# Fitting a helical hairpin to Rad52

A binder for this site on the DNA repair protein Rad52 has to cover a mixed surface. Greasy side chains on strands and helices lie beside lysines, acids and exposed backbone, so burying the former risks stranding the latter without water or a hydrogen-bonding partner.

The target sequence: MGNKMTQINKKNMEIWEQLSKTNPKYTKPINKGWGTITTIDPMYQIKMMTNQFGPIGKGWSYHVNYHYTDKLIFAEVSIKYCLDAEWREFGPVCSVAPLGKNNGKLDDEAPKKAMTDALTKAFSHIGLCADVFLNEFDGNKYVIDDFDDQNSVKKTTGSTLNNNVANIKRRQNG

The starting design, a 63-residue minibinder: SKEELERQLEEIERQLEETRQQLIEVSAEPDSDYVDKELDRLMKKFDKLHKKQIKVYYQYVNA

Predicted structure:
Amino acid sequence: MGNKMTQINKKNMEIWEQLSKTNPKYTKPINKGWGTITTIDPMYQIKMMTNQFGPIGKGWSYHVNYHYTDKLIFAEVSIKYCLDAEWREFGPVCSVAPLGKNNGKLDDEAPKKAMTDALTKAFSHIGLCADVFLNEFDGNKYVIDDFDDQNSVKKTTGSTLNNNVANIKRRQNG
Amino acid sequence: SKEELERQLEEIERQLEETRQQLIEVSAEPDSDYVDKELDRLMKKFDKLHKKQIKVYYQYVNA
Repeated sequence: MGNKMTQINKKNMEIWEQLSKTNPKYTKPINKGWGTITTIDPMYQIKMMTNQFGPIGKGWSYHVNYHYTDKLIFAEVSIKYCLDAEWREFGPVCSVAPLGKNNGKLDDEAPKKAMTDALTKAFSHIGLCADVFLNEFDGNKYVIDDFDDQNSVKKTTGSTLNNNVANIKRRQNG
Repeated sequence: SKEELERQLEEIERQLEETRQQLIEVSAEPDSDYVDKELDRLMKKFDKLHKKQIKVYYQYVNA
């Protein structure tokens, strides 16, 4: 038996381990009435992919297809990346955003929201910021200001399209 | 097992496609409170299926 299976598993997880821990500096909590959602800066994600695989267009790329209905925009994202001198592809991953706002006006950011969300989801399948999606993100160790030591991350800017994880309900006092 | 996880991934993909089609169909209906609520429900379901897909995929690659 030995260590061969452990070494193979470690090698298989190498990219995932390098990408999966999210730097809290590039996250933003968005407070909903029922809890808090963690959003992730899209440019941070692109930087991490570039650091791992090389320049976009050379070491990795993505492609987006859009589909519209009367009320919705869908974005389908596929990612290509070079690993061990071989090109890999993952996708398409689909996401959706409403074209209208609750006030009845058109949301001119809807295509960006749908594309950014689909891209973020596609990235998470190769491990990028996976701790946020797997409920393993611990932004709590950087900002704590309430009684039960549940963590709160300051809300600054962000998109409601990014998926949340970890911080819901534990910070309802703060 | 890896085979069971592959079956789960296939089922999640089927449900994602089904939910996408439901979103398309409901989004074509005339505006109403029902349509608004149903789109919200389906969009949340779509998001939850994607989260589940990531979790099952993580298990699959480690199997």

All structures and effects on binding described here came from computation, with no experiment behind them.

At the start, the binder's first helix lay against the target's Leu72 and Phe74, and its connecting loop met the target's Lys71. Its second helix ran from the target strand around Cys94 toward a helical patch containing Trp16, His125, Phe133 and Leu134. Every design was built from the best design so far and compared with it.

## The middle of the second helix

The first design changed lysine 44 to tyrosine and aspartate 47 to histidine, and predicted binding became much stronger. Binder Lys44 had lacked a steady partner, whereas tyrosine rested against the target's Trp34. Binder Asp47 had sat near the target's Asp117; histidine removed that pairing of negative charges and touched the target's Ile37. Relieved repulsion and new aromatic contact could both have helped. The binder also shifted, gaining contacts with the target's Met13 and His125 while its Met43 lost Ala97 and Pro98. Both substitutions were kept.

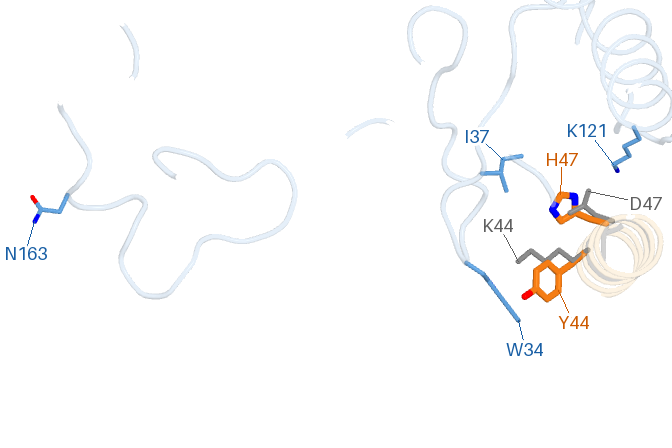
Lysine 44 to tyrosine and aspartate 47 to histidine near target Trp34 and Ile37, with old side chains gray, new ones orange and target residues blue. Each close-up shows one of several predicted models, with close polar atoms joined by dashes; the discussion ignores those that don't recur across predictions.

With histidine 50 to serine and isoleucine 54 to histidine, the modelled interface deteriorated sharply. Binder His50 had hydrogen-bonded to the backbone of the target's Cys94, and Ile54 had nestled among the target's Ser124, His125 and Phe133. The new design could not be placed reliably. Serine may have been too short to reach the strand, or histidine too polar for the isoleucine's niche.

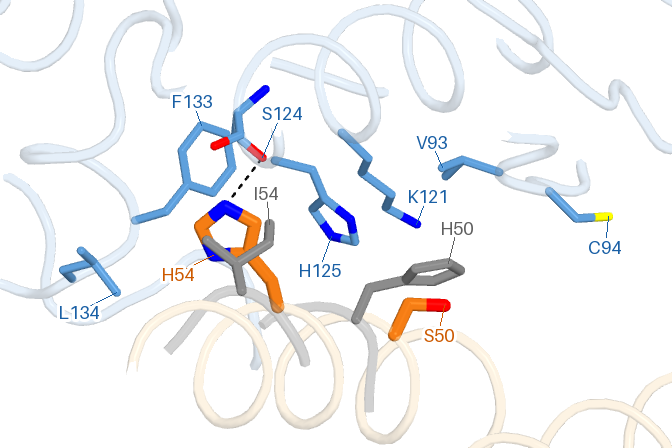
Histidine 50 to serine and isoleucine 54 to histidine beside target Cys94, Lys121, His125 and Phe133.

Next came methionine 43 to proline, phenylalanine 46 to glycine, lysine 55 to glycine and tyrosine 57 to aspartate, which left predicted binding far weaker. The old side chains had touched the target at Cys94 through Val96, Leu134, Trp16 and His125. No dependable binding position emerged, plausibly because that coverage was stripped away and because proline and glycine destabilize helices.

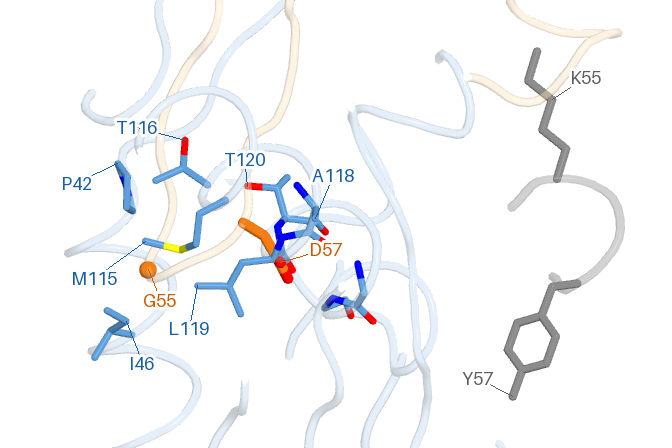
Tyrosine 57 to aspartate and lysine 55 to glycine, overlaid on the earlier binding position, with target residues including Met115, Leu119 and Phe123.

## The turn and the far end of the second helix

Changing isoleucine 24 to leucine and serine 27 to isoleucine caused a large deterioration in the modelled interface. Binder Ile24 had leaned on the target's Thr69 and Phe74, while Ser27 hydrogen-bonded to Thr69 and made a backbone hydrogen bond with Lys71. The new arrangement was uncertain, but isoleucine has no hydroxyl to offer and may have crowded the target's loop.

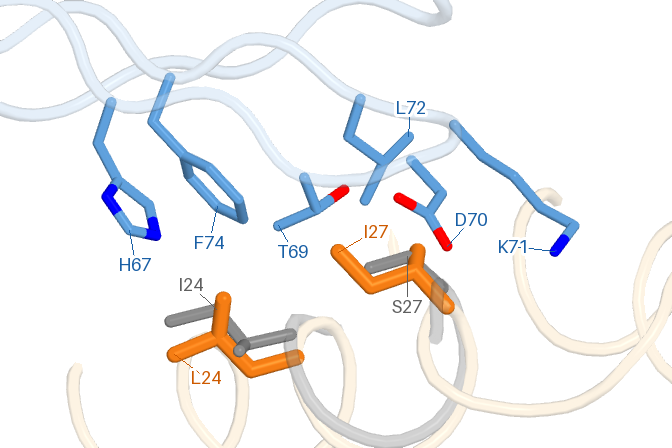
Isoleucine 24 to leucine and serine 27 to isoleucine, overlaid on the earlier binding position near target Thr69, Lys71 and Phe74.

Predicted binding was much weaker after serine 27 to proline and isoleucine 54 to asparagine, and the binder found no convincing position. Proline lacks both serine's hydroxyl and its backbone NH, while asparagine put a polar amide where hydrocarbon had met the target's Phe133. Either could have been responsible.

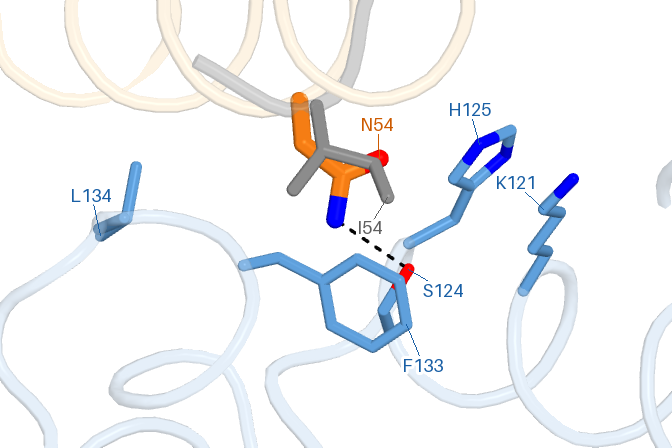
Isoleucine 54 to asparagine among target Ser124, His125 and Phe133.

A design combining glutamate 29 to aspartate with tyrosine 58 to histidine also made the modelled interface far worse. Binder Glu29 had engaged the target's Lys71 through a backbone hydrogen bond, which aspartate could in principle retain. Tyr58 had covered the target's Met13, Trp16 and Leu134, so a smaller, more polar ring was a reasonable suspect, though the model was too uncertain to confirm it.

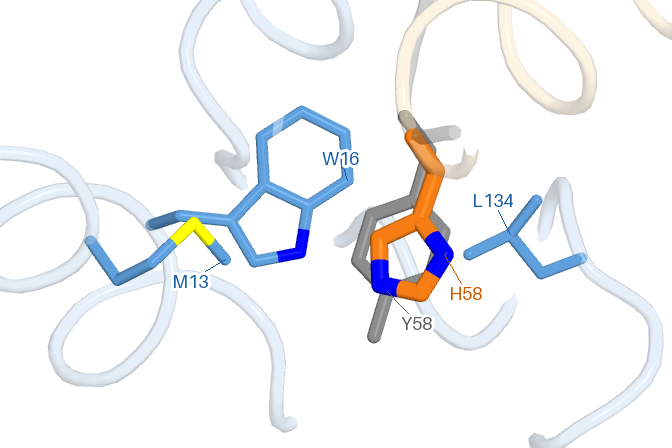
Tyrosine 58 to histidine beside target Met13, Trp16 and Leu134.

Glutamine 53 to aspartate, together with tyrosine 58 to leucine, weakened predicted binding. Aspartate preserved the hydrogen bond to the target's His125 but lost glutamine's additional packing there. Leucine reached the same target residues as tyrosine, yet binder Ile54 lost contact with Ser124 and Val61 with Met13. The smaller side chains may have left this end less snugly seated.

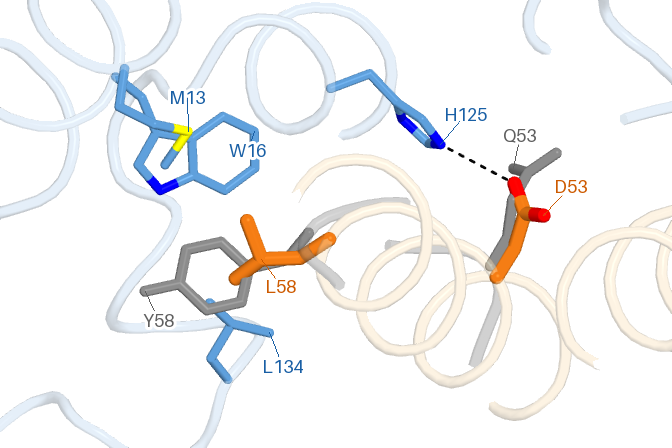
Glutamine 53 to aspartate and tyrosine 58 to leucine near target His125, Met13, Trp16 and Leu134.

When serine 27 to arginine was paired with phenylalanine 46 to tryptophan, the modelled interface deteriorated severely, leaving no trustworthy complex. Arginine brought bulk and positive charge close to the target's Lys71. Tryptophan may also have been too large for the space phenylalanine had occupied over the target's Cys94, Ser95 and Val96.

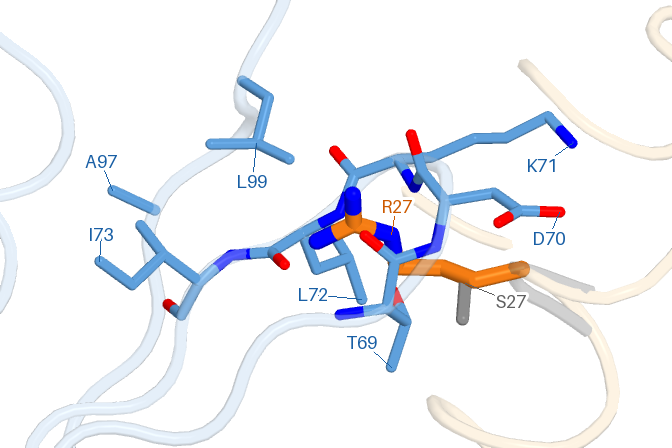
Serine 27 to arginine, overlaid on the earlier binding position near target Thr69, Lys71 and Leu72.

Serine 27 to asparagine and aspartate 31 to serine made predicted binding much weaker, with the binder's placement again unresolved. Binder Asp31 had formed a salt bridge with the target's Lys71, which neutral serine cannot do. Asparagine can hydrogen-bond, but perhaps not with the geometry that let Ser27 meet the target's Thr69.

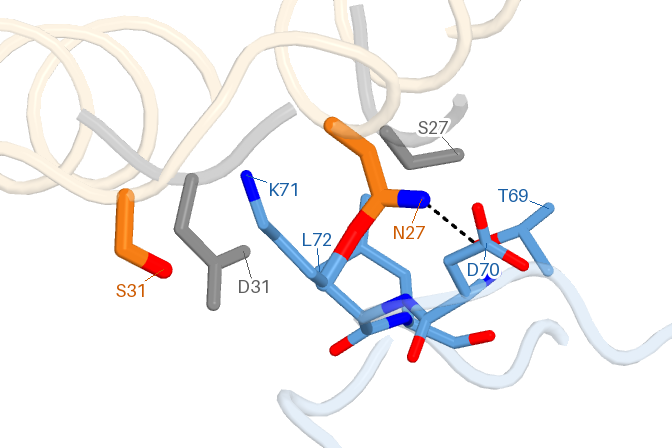
Serine 27 to asparagine and aspartate 31 to serine at the target's Thr69 to Leu72 segment.

## Around the target's Phe133, and back at the turn

The following design changed histidine 50 to asparagine and lysine 51 to leucine, and the modelled interface improved. Asparagine preserved the hydrogen bond to the target's Cys94 backbone and the contact with Lys121. Binder Lys51 had only grazed the target's Phe133 and Asn135, whereas leucine settled against Phe133, a natural hydrophobic partner. Elsewhere, binder Arg20 gained a salt bridge to Glu76 and His47 a hydrogen bond to Lys121, while Tyr57 lost Trp16. This became the best design so far, though neither substitution could be credited alone.

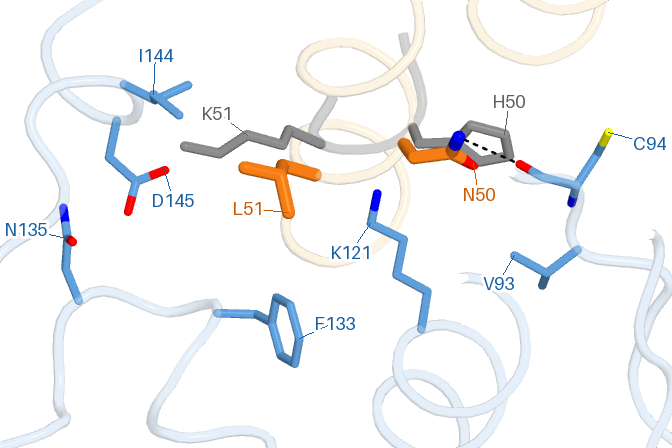
Histidine 50 to asparagine and lysine 51 to leucine near target Cys94, Lys121 and Phe133.

Serine 27 to leucine, aspartate 31 to proline, lysine 48 to glutamine and leucine 51 to phenylalanine together left predicted binding far weaker. Binder Lys48 had no steady partner to lose, but the design gave up both the hydroxyl and the carboxylate that had held the target's Thr69 and Lys71. It also enlarged the side chain facing the target's Phe133. Without a credible model of the complex, these effects could not be separated.

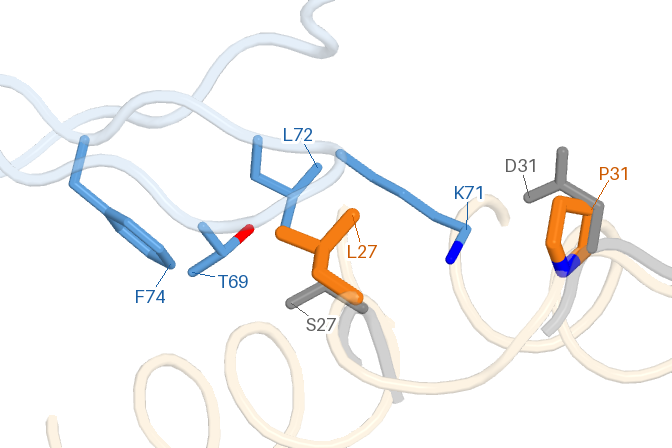
Serine 27 to leucine and aspartate 31 to proline, overlaid on the earlier binding position near target Thr69 and Lys71.

## The edges of the interface

Predicted binding grew stronger with glutamate 13 to alanine, lysine 48 to methionine, glutamine 53 to asparagine and asparagine 62 to glutamine. Binder positions 13 and 48 had no lasting target contact before or after. Position 53 still hydrogen-bonded to the target's His125, and position 62 still touched Met13. The binder moved, and its Arg20 lost the salt bridge to Glu76. These contacts did not explain the gain, but all four substitutions were retained.

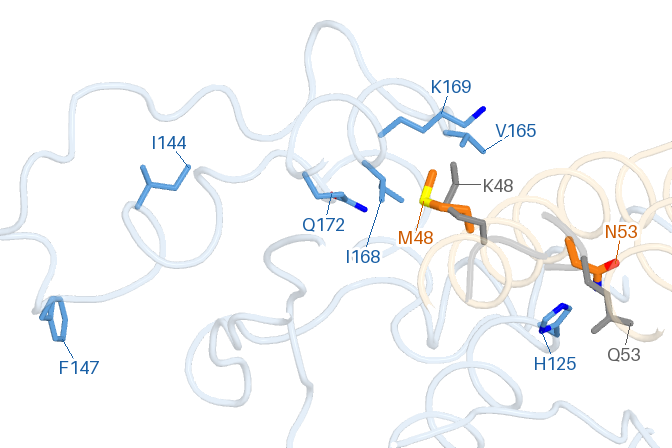
Lysine 48 to methionine and glutamine 53 to asparagine, with target His125, Val165 and Ile168.

Arginine 20 to lysine and methionine 48 to lysine left the modelled interface about as good as before. Lys20 kept the contact with the target's Phe74 and added a salt bridge to Glu76, while position 48 remained without a regular partner. An exposed salt bridge may add little, since water already solvates both charges well. Neither substitution was adopted.

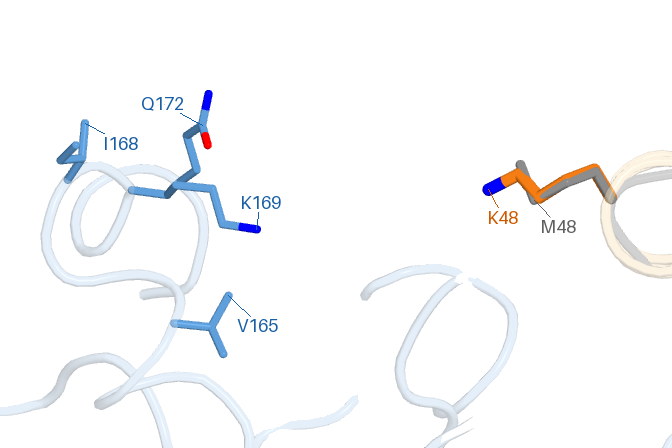
Methionine 48 to lysine near target Val165, Ile168 and Lys169.

## The strand surface and its neighbouring aromatics

The modelled interface deteriorated with arginine 20 to glutamine, methionine 43 to alanine, phenylalanine 46 to isoleucine and tyrosine 57 to phenylalanine. Gln20 touched the target's Cys94 as well as Phe74, and Phe57 kept the tyrosine's partners, Phe90 and His125. However, Ala43 and Ile46 only brushed the target, where their predecessors had covered Val96, Pro98, Cys94 and Ser95. Thinner packing over this strand was the likeliest cause.

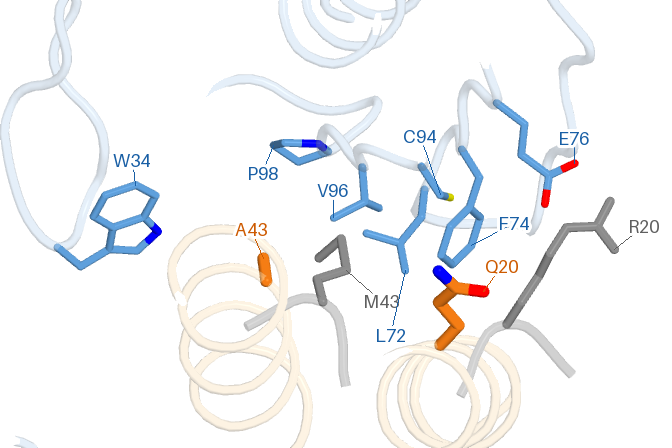
Arginine 20 to glutamine and methionine 43 to alanine near target Phe74, Cys94, Val96 and Pro98.

After arginine 20 to alanine, tyrosine 44 to methionine, leucine 51 to glutamine and lysine 55 to leucine, predicted binding was much weaker. Ala20 scarcely reached the target's Phe74, though Met44 still met Trp34. In a shifted complex, Gln51 had left the target's Phe133 for Phe137, which Leu55 also touched, and binder His47 picked up Ile37. The new contacts apparently did not make up for those surrendered.

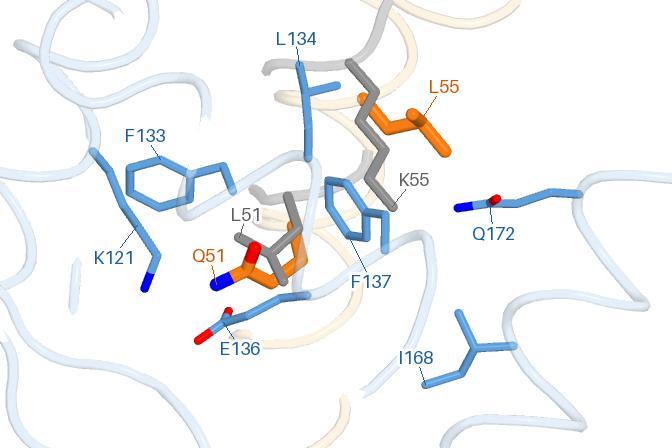
Leucine 51 to glutamine and lysine 55 to leucine near target Phe133, Leu134 and Phe137.

Methionine 43 to phenylalanine and leucine 51 to tryptophan made the modelled interface deteriorate greatly. Phe43 added the target's Leu72 to its existing partners, Val96 and Pro98, and Trp51 stayed against Phe133. The contacts alone did not account for the loss, but the binder shifted, suggesting that the larger rings disturbed its fit.

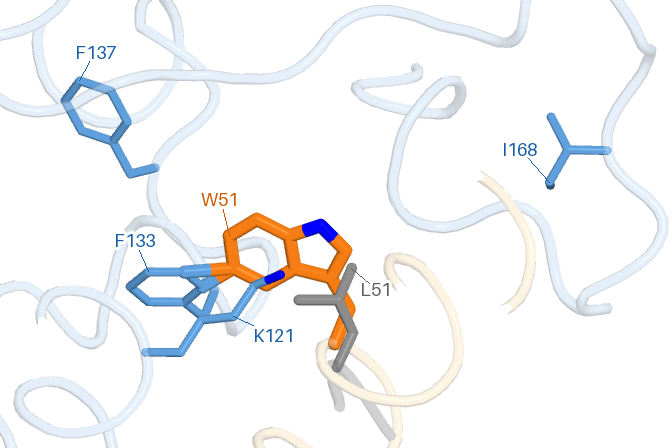
Leucine 51 to tryptophan near target Lys121, Phe133 and Phe137.

## What the predictions favor

The best design overall was the one that introduced Ala13, Met48, Asn53 and Gln62 while inheriting Tyr44, His47, Asn50 and Leu51. Its modelled interface was confident, and its predicted binding was much stronger than at the start.

Its sequence: SKEELERQLEEIARQLEETRQQLIEVSAEPDSDYVDKELDRLMYKFHMLNLKNIKVYYQYVQA

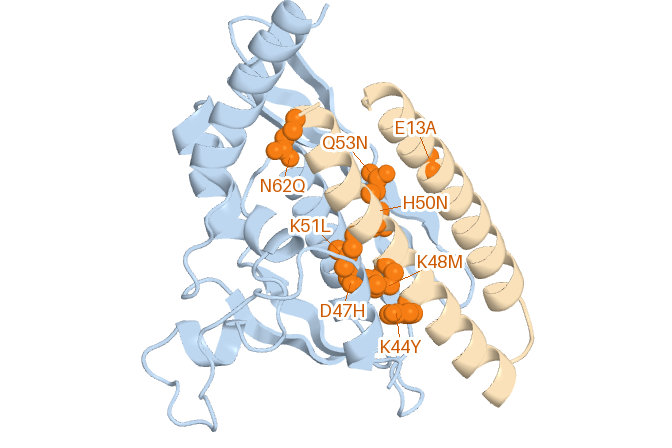
The whole final complex, with the target pale blue, the binder pale orange and side chains that differ from the start as orange spheres.

Because substitutions always came in groups, preferences at individual positions remain inferences. At the binder's turn, the predictions favor small, hydrogen-bonding Ser27 and acidic Asp31 against the target's Thr69 and Lys71, with Leu23 and Ile24 covering Phe74 nearby. Along the second helix, they favor Met43 and Phe46 over the target's strand, an aromatic at 44 against Trp34, and histidine rather than an acid at 47. Position 50 suits a side chain able to hydrogen-bond to the target's Cys94 backbone, and 53 a neutral amide facing His125. Medium-sized aliphatics at 51 and 54 fit the target's Phe133, while aromatic rings at 57 and 58 cover His125 and the Met13, Trp16 and Leu134 patch.

The predictions argue against replacing Ser27, putting polar groups at 54, trimming the large hydrophobic side chains, or placing proline and glycine within the second helix. They also caution against extra bulk at 43, 46 and 51, where a close fit appears to matter more than size.